# Sequence changes in a minibinder against MORN repeat containing 2

Target, MORN repeat containing 2: MRTLTHKARCHSPRSAALSTAPSPASGSASAPSDSANPGLHHRCPPPFLCLRWACEERNLQVSYIFPNGDRYEGECCGSTEGVVVRRGMGKHTSASGVTYTGEWHDDKMNGRGTLEHPSGALYEGDFKDNMYHGTGTYSFSDGTKYCGSFSKNRLEGDGEFTDSQGLVWIGGFHNKAAPGLKLKLSM

Starting binder: MSELERLLEELIEILEESKGVSREAIERAMEIADRIEDIKEEEDIDPHEYLEIVFRLFALMGSAIAYEEYGLPFDEEFKRRVIERLERLARRA

A model of the two together, with the target as the first chain:
């Protein structure tokens, strides 16, 4: 049972956490392993180098703890620069307890996702380059919420706002204000 | 004291001086929120904290409109909760 830990890390320069639990692939002594595979295949660039480039063909599932205490569990891939980046579905938990679960591209929150704060505040919707974007719902534990458009972390465009009493207000939302809020009758 | 703390205290002062339902006071408070946005990158303000302020002010505006235009009671408890939250944000801790 031998594990190719670097296979799971796909040559990340930050593979300092290579001792994290890779899948058991420390194969039997008769099966290939790092030190137990002295065969002729080591004369060519090791299959590991081919595997490095192959990581860019498919995301790998990893579990990683950053130096600042953040952690990531999810998919990643290698870039042409040999750097491992988050890509695909993954969960990032900050040291302060902020949790993102969703899509990643090039190490950024990008696509659909959910961001939850320790306070109970929750964003569910589109992200672009680590920012709230497109359509989403932002809610707080006191029952207030907004459902509508976001751009660069700001409210932008038409939307619905639910107040603490459960009344729904509709209108256009801008950086500065929501002029012309109208009560939406519940049906 | 930081610029963020100063703006948050100004925001609290505006909300406390209104007699509970003034749309004008909430509009002034929204202008303070704009100034907080102007400094958020310099002060490293979490976008979540900024949006929390904005959404709570929108809720107070809705409550004021509900009172003035629709005869519904103003939500004084929610206003109190908003002020308490702003006070916690203004404290450095």
């Amino acid at each position: 049972m031998r594990t190719l830990t670097h296979k799971a890390r796909c040559h990340s320069p930050r593979s300092a956490a290579l001792s994290t639990a890779p899948s058991p692939a420390s194969g039997s002594a008769s099966a290939p392993s790092d030190s137990a595979n002295p065969g002729l295949h080591h004369r060519c660039p090791p299959p590991f180098l081919c595997l490095r480039w192959a990581c860019e063909e498919r995301n790998l599932q990893v579990s990683y703890i950053f130096p600042n205490g953040d952690r990531y569990e999810g998919e990643c891939c290698g870039s042409t620069e040999g750097v491992v980046v988050r890509r695909g579905m993954g969960k990032h938990t900050s040291a302060s307890g902020v949790t993102y679960t969703g899509e990643w591209h090039d190490d950024k929150m990008n696509g659909r996702g959910t961001l939850e704060h320790p306070s109970g505040a929750l964003y569910e919707g589109d992200f672009k380059d680590n920012m709230y974007h497109g359509t989403g719902t932002y809610s707080f534990s006191d029952g207030t919420k907004y459902c509508g458009s976001f751009s660069k972390n700001r409210l932008e465009g038409d939307g619905e706002f639910t107040d603490s009493q459960g009344l729904v207000w509709i209108g256009g939302f801008h950086n500065k204000a929501a002029p012309g809020l109208k009560l939406k009758l519940s049906m | 004291m930081s610029e963020l703390e100063r703006l948050l205290e100004e925001l609290i002062e505006i909300l406390e001086e209104s007699k509970g339902v003034s749309r004008e006071a909430i509009e002034r408070a929204m202008e303070i929120a704009d100034r907080i946005e102007d400094i958020k990158e310099e002060e490293d303000i979490d976008p979540h904290e900024y949006l929390e302020i904005v959404f709570r002010l929108f809720a107070l505006m809705g409550s004021a409109i509900a009172y003035e235009e629709y005869g519904l009671p103003f939500d004084e408890e929610f206003k109190r909760r908003v002020i308490e939250r702003l006070e916690r944000l203004a404290r450095r801790a």

All structures and outcomes here came from computed predictions of the interface, not from measurements.

## F55->H + A59->Y

In binder helix 3, F55 lay against target Y138, F140, Y146, F150 and L155, while A59 touched target F161. The pair of changes was predicted to impair binding, and no reliable bound arrangement emerged. A polar ring in a hydrophobic site, crowding by tyrosine, or both may have been responsible.

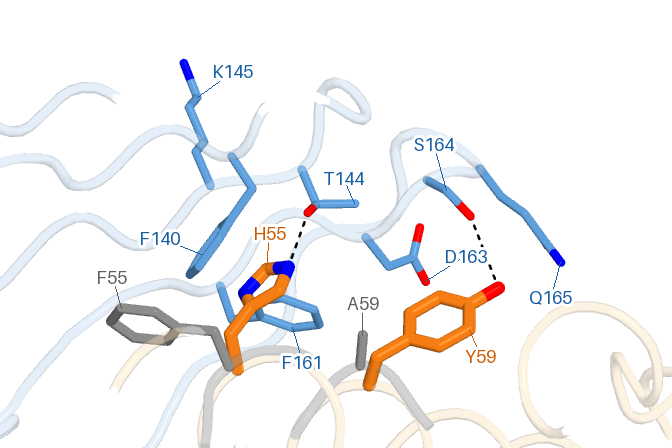
F55->H + A59->Y near target F140 and F161, with old side chains gray, new ones orange and target residues blue. Here and below, any dashes link polar atoms that lie close in one sampled model; the discussion ignores those that don't recur across predictions.

## K40->M

K40, in helix 2 of the starting binder, held its positive charge near target R154. Methionine was predicted to improve binding, and this design became the current lead. M40 made no lasting contact, but binder E41 gained a salt bridge to R154 and binder D46 a hydrogen bond to target H117. Relief of charge repulsion was the likely benefit.

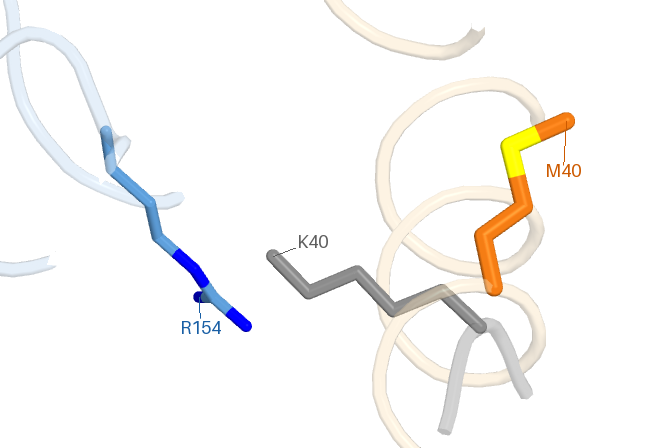
K40->M beside target R154.

## S63->M

Binder S63, in helix 3, had no consistent partner on the target. Replacing it was predicted to impair binding. Methionine only grazed target S164 and Q165, suggesting that this polar loop offered little burial for a long hydrophobic side chain.

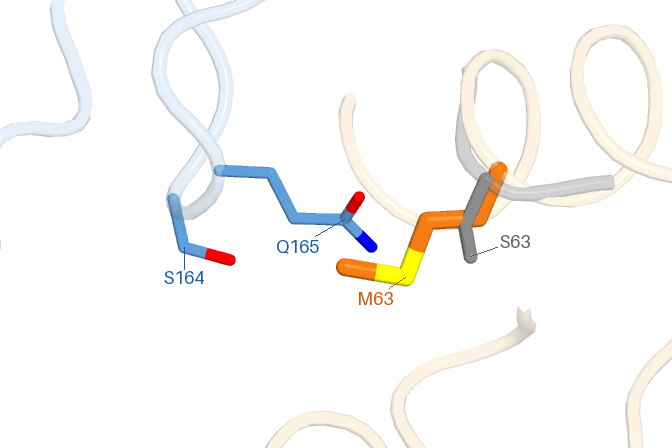
S63->M beside target S164 and Q165.

## E37->D

E37, in binder helix 2, rested against target R154 and formed a salt bridge with it. The shorter acid was predicted to improve binding and joined M40 in the current lead. The binder shifted, D37 paired with both R154 and K176 of the target, and binder F55 additionally reached target T144 and K145. Aspartate may have placed the same charge better between two basic residues.

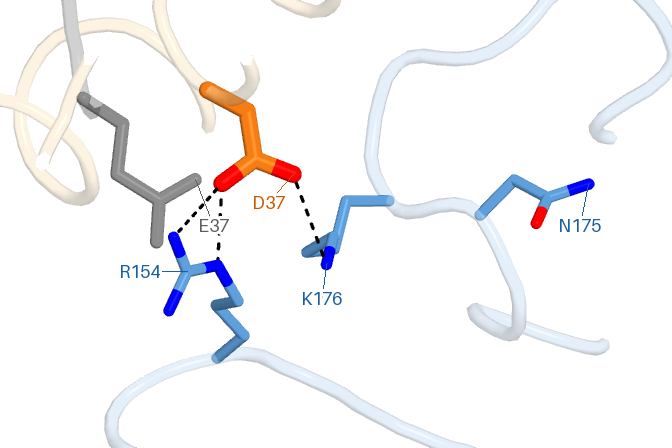
E37->D with target R154, N175 and K176.

## Y70->N

Binder Y70, in helix 3, leaned on target L185. Asparagine was predicted to impair binding. It only brushed target L183 as the binder moved, and was probably too small and polar to cover these leucines.

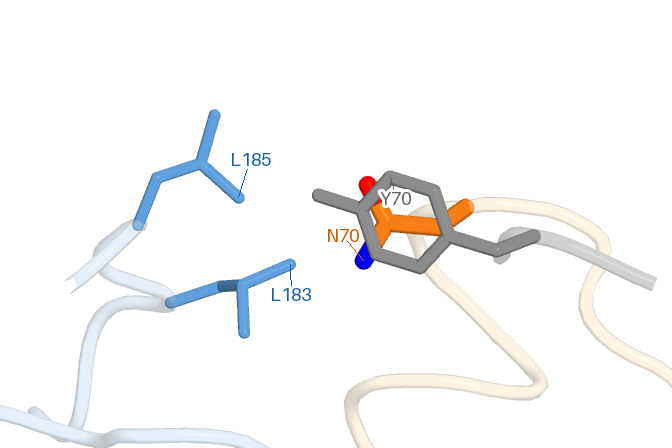
Y70->N near target L183 and L185.

## H48->A + A66->E

In binder helix 3, H48 hydrogen-bonded to target H117 and Y138 and lay against H117 and F140, while A66 lightly touched target L167 and W169. Together, the changes were predicted to impair binding severely. A48 kept only a contact with H117, and E66 pressed against L167 and W169 with its charge near target D163. Lost hydrogen bonds and repulsion between acids were both plausible causes.

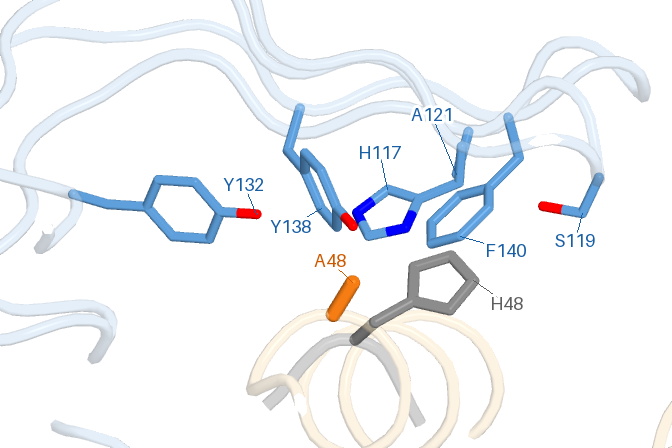
H48->A with target H117, Y138 and F140.

## F55->A

In the current lead, F55 nestled among target Y138, F140, T144, K145, Y146, L155 and F161. Truncating it was predicted to impair binding. The binder shifted and alanine reached only F140 and F161, presumably leaving this largely aromatic surface poorly filled.

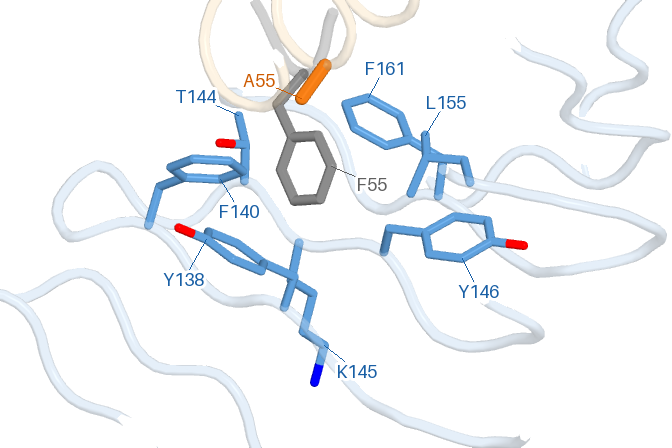
F55->A among target Y138, F140, Y146, L155 and F161.

## Y70->L

Leucine replaced the binder tyrosine that touched target L185. This change was predicted to impair binding greatly. L70 found no stable contact, and in the shifted complex binder I65 lost target W169. Hydrophobicity alone seemed insufficient, and the position may have needed the reach or flat ring of tyrosine.

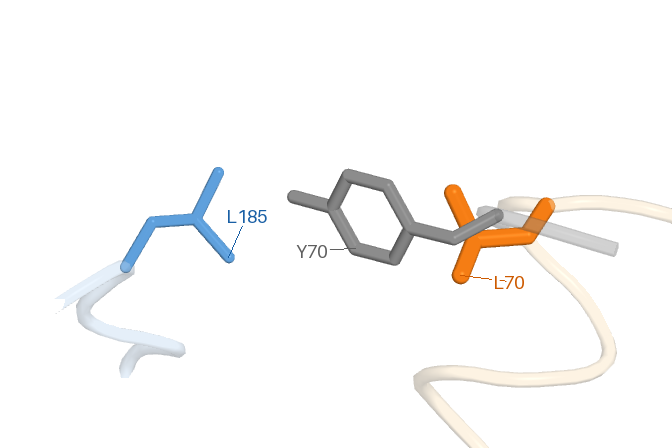
Y70->L beside target L185.

## P47->A

P47, early in binder helix 3, sat against target N153. Alanine was predicted to impair binding. It still touched N153, but binder F55 lost target T144 and K145. The rigidity of proline may have helped position the helix.

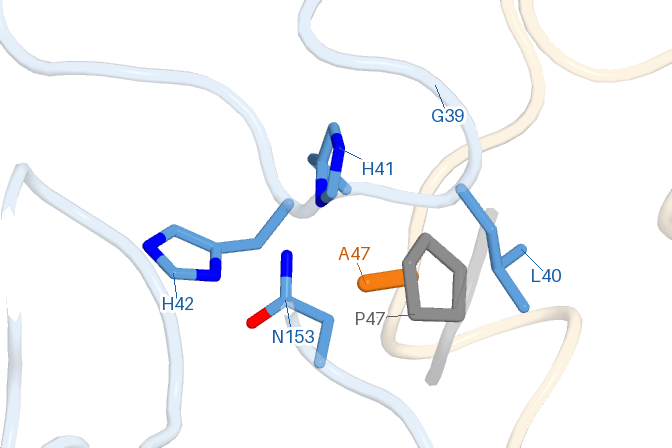
P47->A with target N153 and G39 to H42.

## F55->S + P73->S

Binder F55 occupied the aromatic patch around target F140 and Y146, while binder loop residue P73 skimmed target Q165. The two serines were predicted to impair binding sharply. S55 retained only target F140 and F161, and S73 still skimmed Q165. Lost hydrophobic packing probably contributed, though a looser loop could also have mattered.

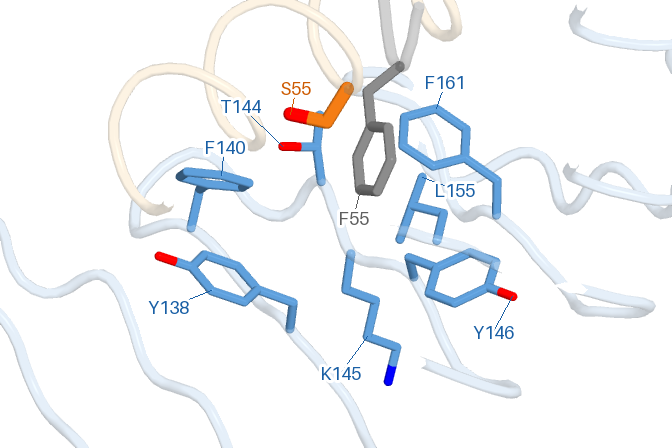
F55->S among target Y138, F140, Y146, L155 and F161.

## D44->Y

D44 lay in a binder loop without a persistent target contact. Tyrosine there was predicted to impair binding. It found no partner either, so the contacts did not explain the result.

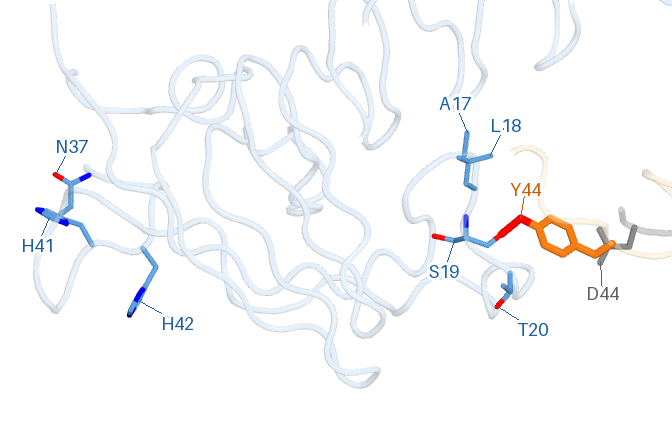
D44->Y with target A17 to T20, H41 and H42.

## P47->A + F78->L

Binder P47 touched target N153, and F78, in binder helix 4, touched target S164. The combination was predicted to impair binding by a wide margin. A47 kept N153, L78 lost its hold on the target, and binder H48 and F55 both lost some packing. The penalty exceeded that of P47->A alone, suggesting that the F78 ring helped support the interface.

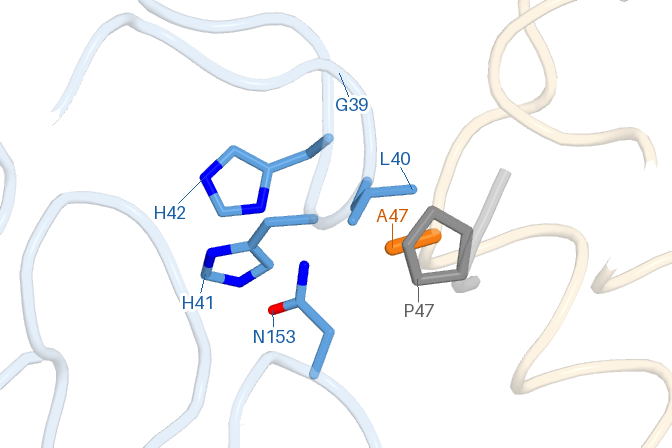
P47->A near target N153, H41 and H42.

## Y50->R + F58->Y

In binder helix 3, Y50 made a glancing contact with target K176, and F58 lay against target L155, F161, F173 and K176. These changes were predicted to impair binding. R50 brought a positive charge near target R154, while Y58 exchanged K176 for target P179. Repulsion like that inferred for binder K40 was plausible, as was a cost for placing a hydroxyl among hydrophobic residues.

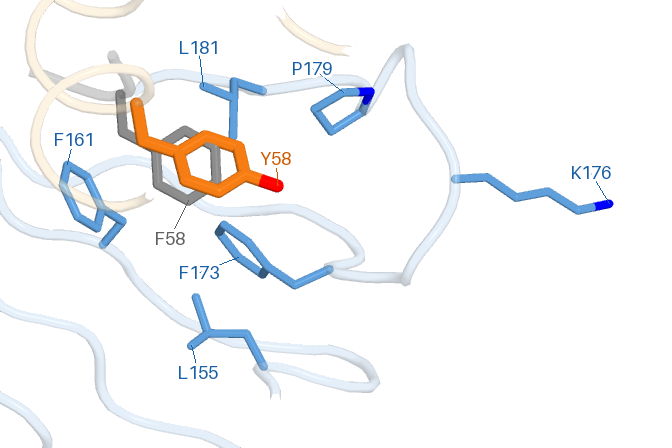
F58->Y with target L155, F161, F173 and P179.

## H48->A

This design changed only binder H48, the hydrogen-bond partner of target H117 and Y138. Alanine was predicted to impair binding severely. It still touched H117 but lost both hydrogen bonds and the contact with target F140. H48->A was thus enough for a large penalty without A66->E, probably because histidine supplied both polar pairing and ring packing.

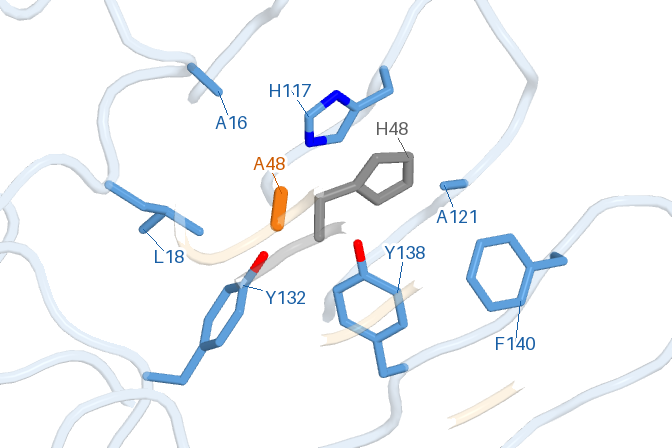
H48->A near target H117, Y132, Y138 and F140.

## F58->L + G62->A

Binder F58 contacted target L155, F161, F173 and K176, and G62, a helical turn away, scarcely reached target W169. The pair was predicted to improve binding and entered the current lead. L58 kept F161 and F173, and A62 settled against W169. Binder Y70 also gained W169, and binder M30 gained K176. Leucine may have fitted more easily, and alanine may have filled a gap or steadied the helix, but neither was tested alone.

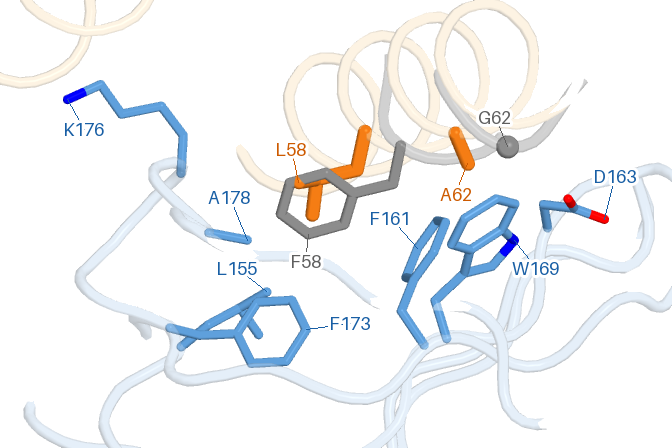
F58->L + G62->A with target F161, W169 and F173.

## E37->D + K40->M + F58->L + G62->A

The best design carried these four changes, which together were predicted to improve binding greatly over the start, with a confidently modelled interface.

Final binder: MSELERLLEELIEILEESKGVSREAIERAMEIADRIDDIMEEEDIDPHEYLEIVFRLLALMASAIAYEEYGLPFDEEFKRRVIERLERLARRA

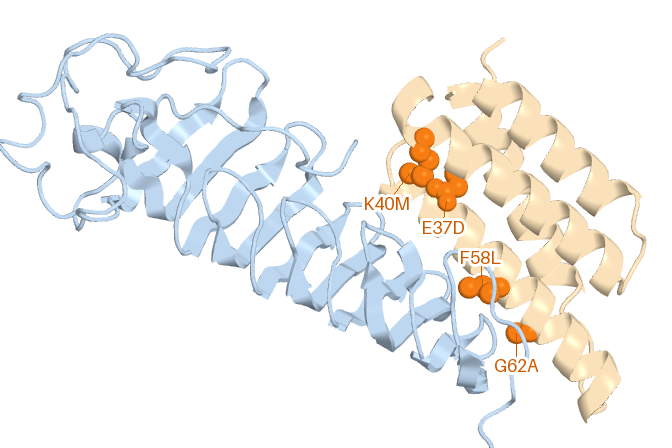
The final complex, with the target pale blue, the binder pale orange and side chains changed from the start as orange spheres.

## What the predictions favored

The predictions favored a binder whose helix 3 covered the target's aromatic strands. Its key residues were H48, hydrogen-bonded to target H117 and Y138; F55, filling the patch around target F140, Y146 and F161; and Y70, reaching target W169 and L183. Binder L58 and A62 were favored as a compact hydrophobic pair, with rigid P47 and probably aromatic F78 in support. Near target R154 and K176, the preference was for a short acid at binder position 37 and an uncharged residue at 40.

The predictions argued against positive charge near target R154, against smaller side chains at binder positions 48, 55 and 70, and against the bulky replacements tried at 44 and 63. An acid at binder position 66, close to target D163, was also suspect, though it was never tested alone.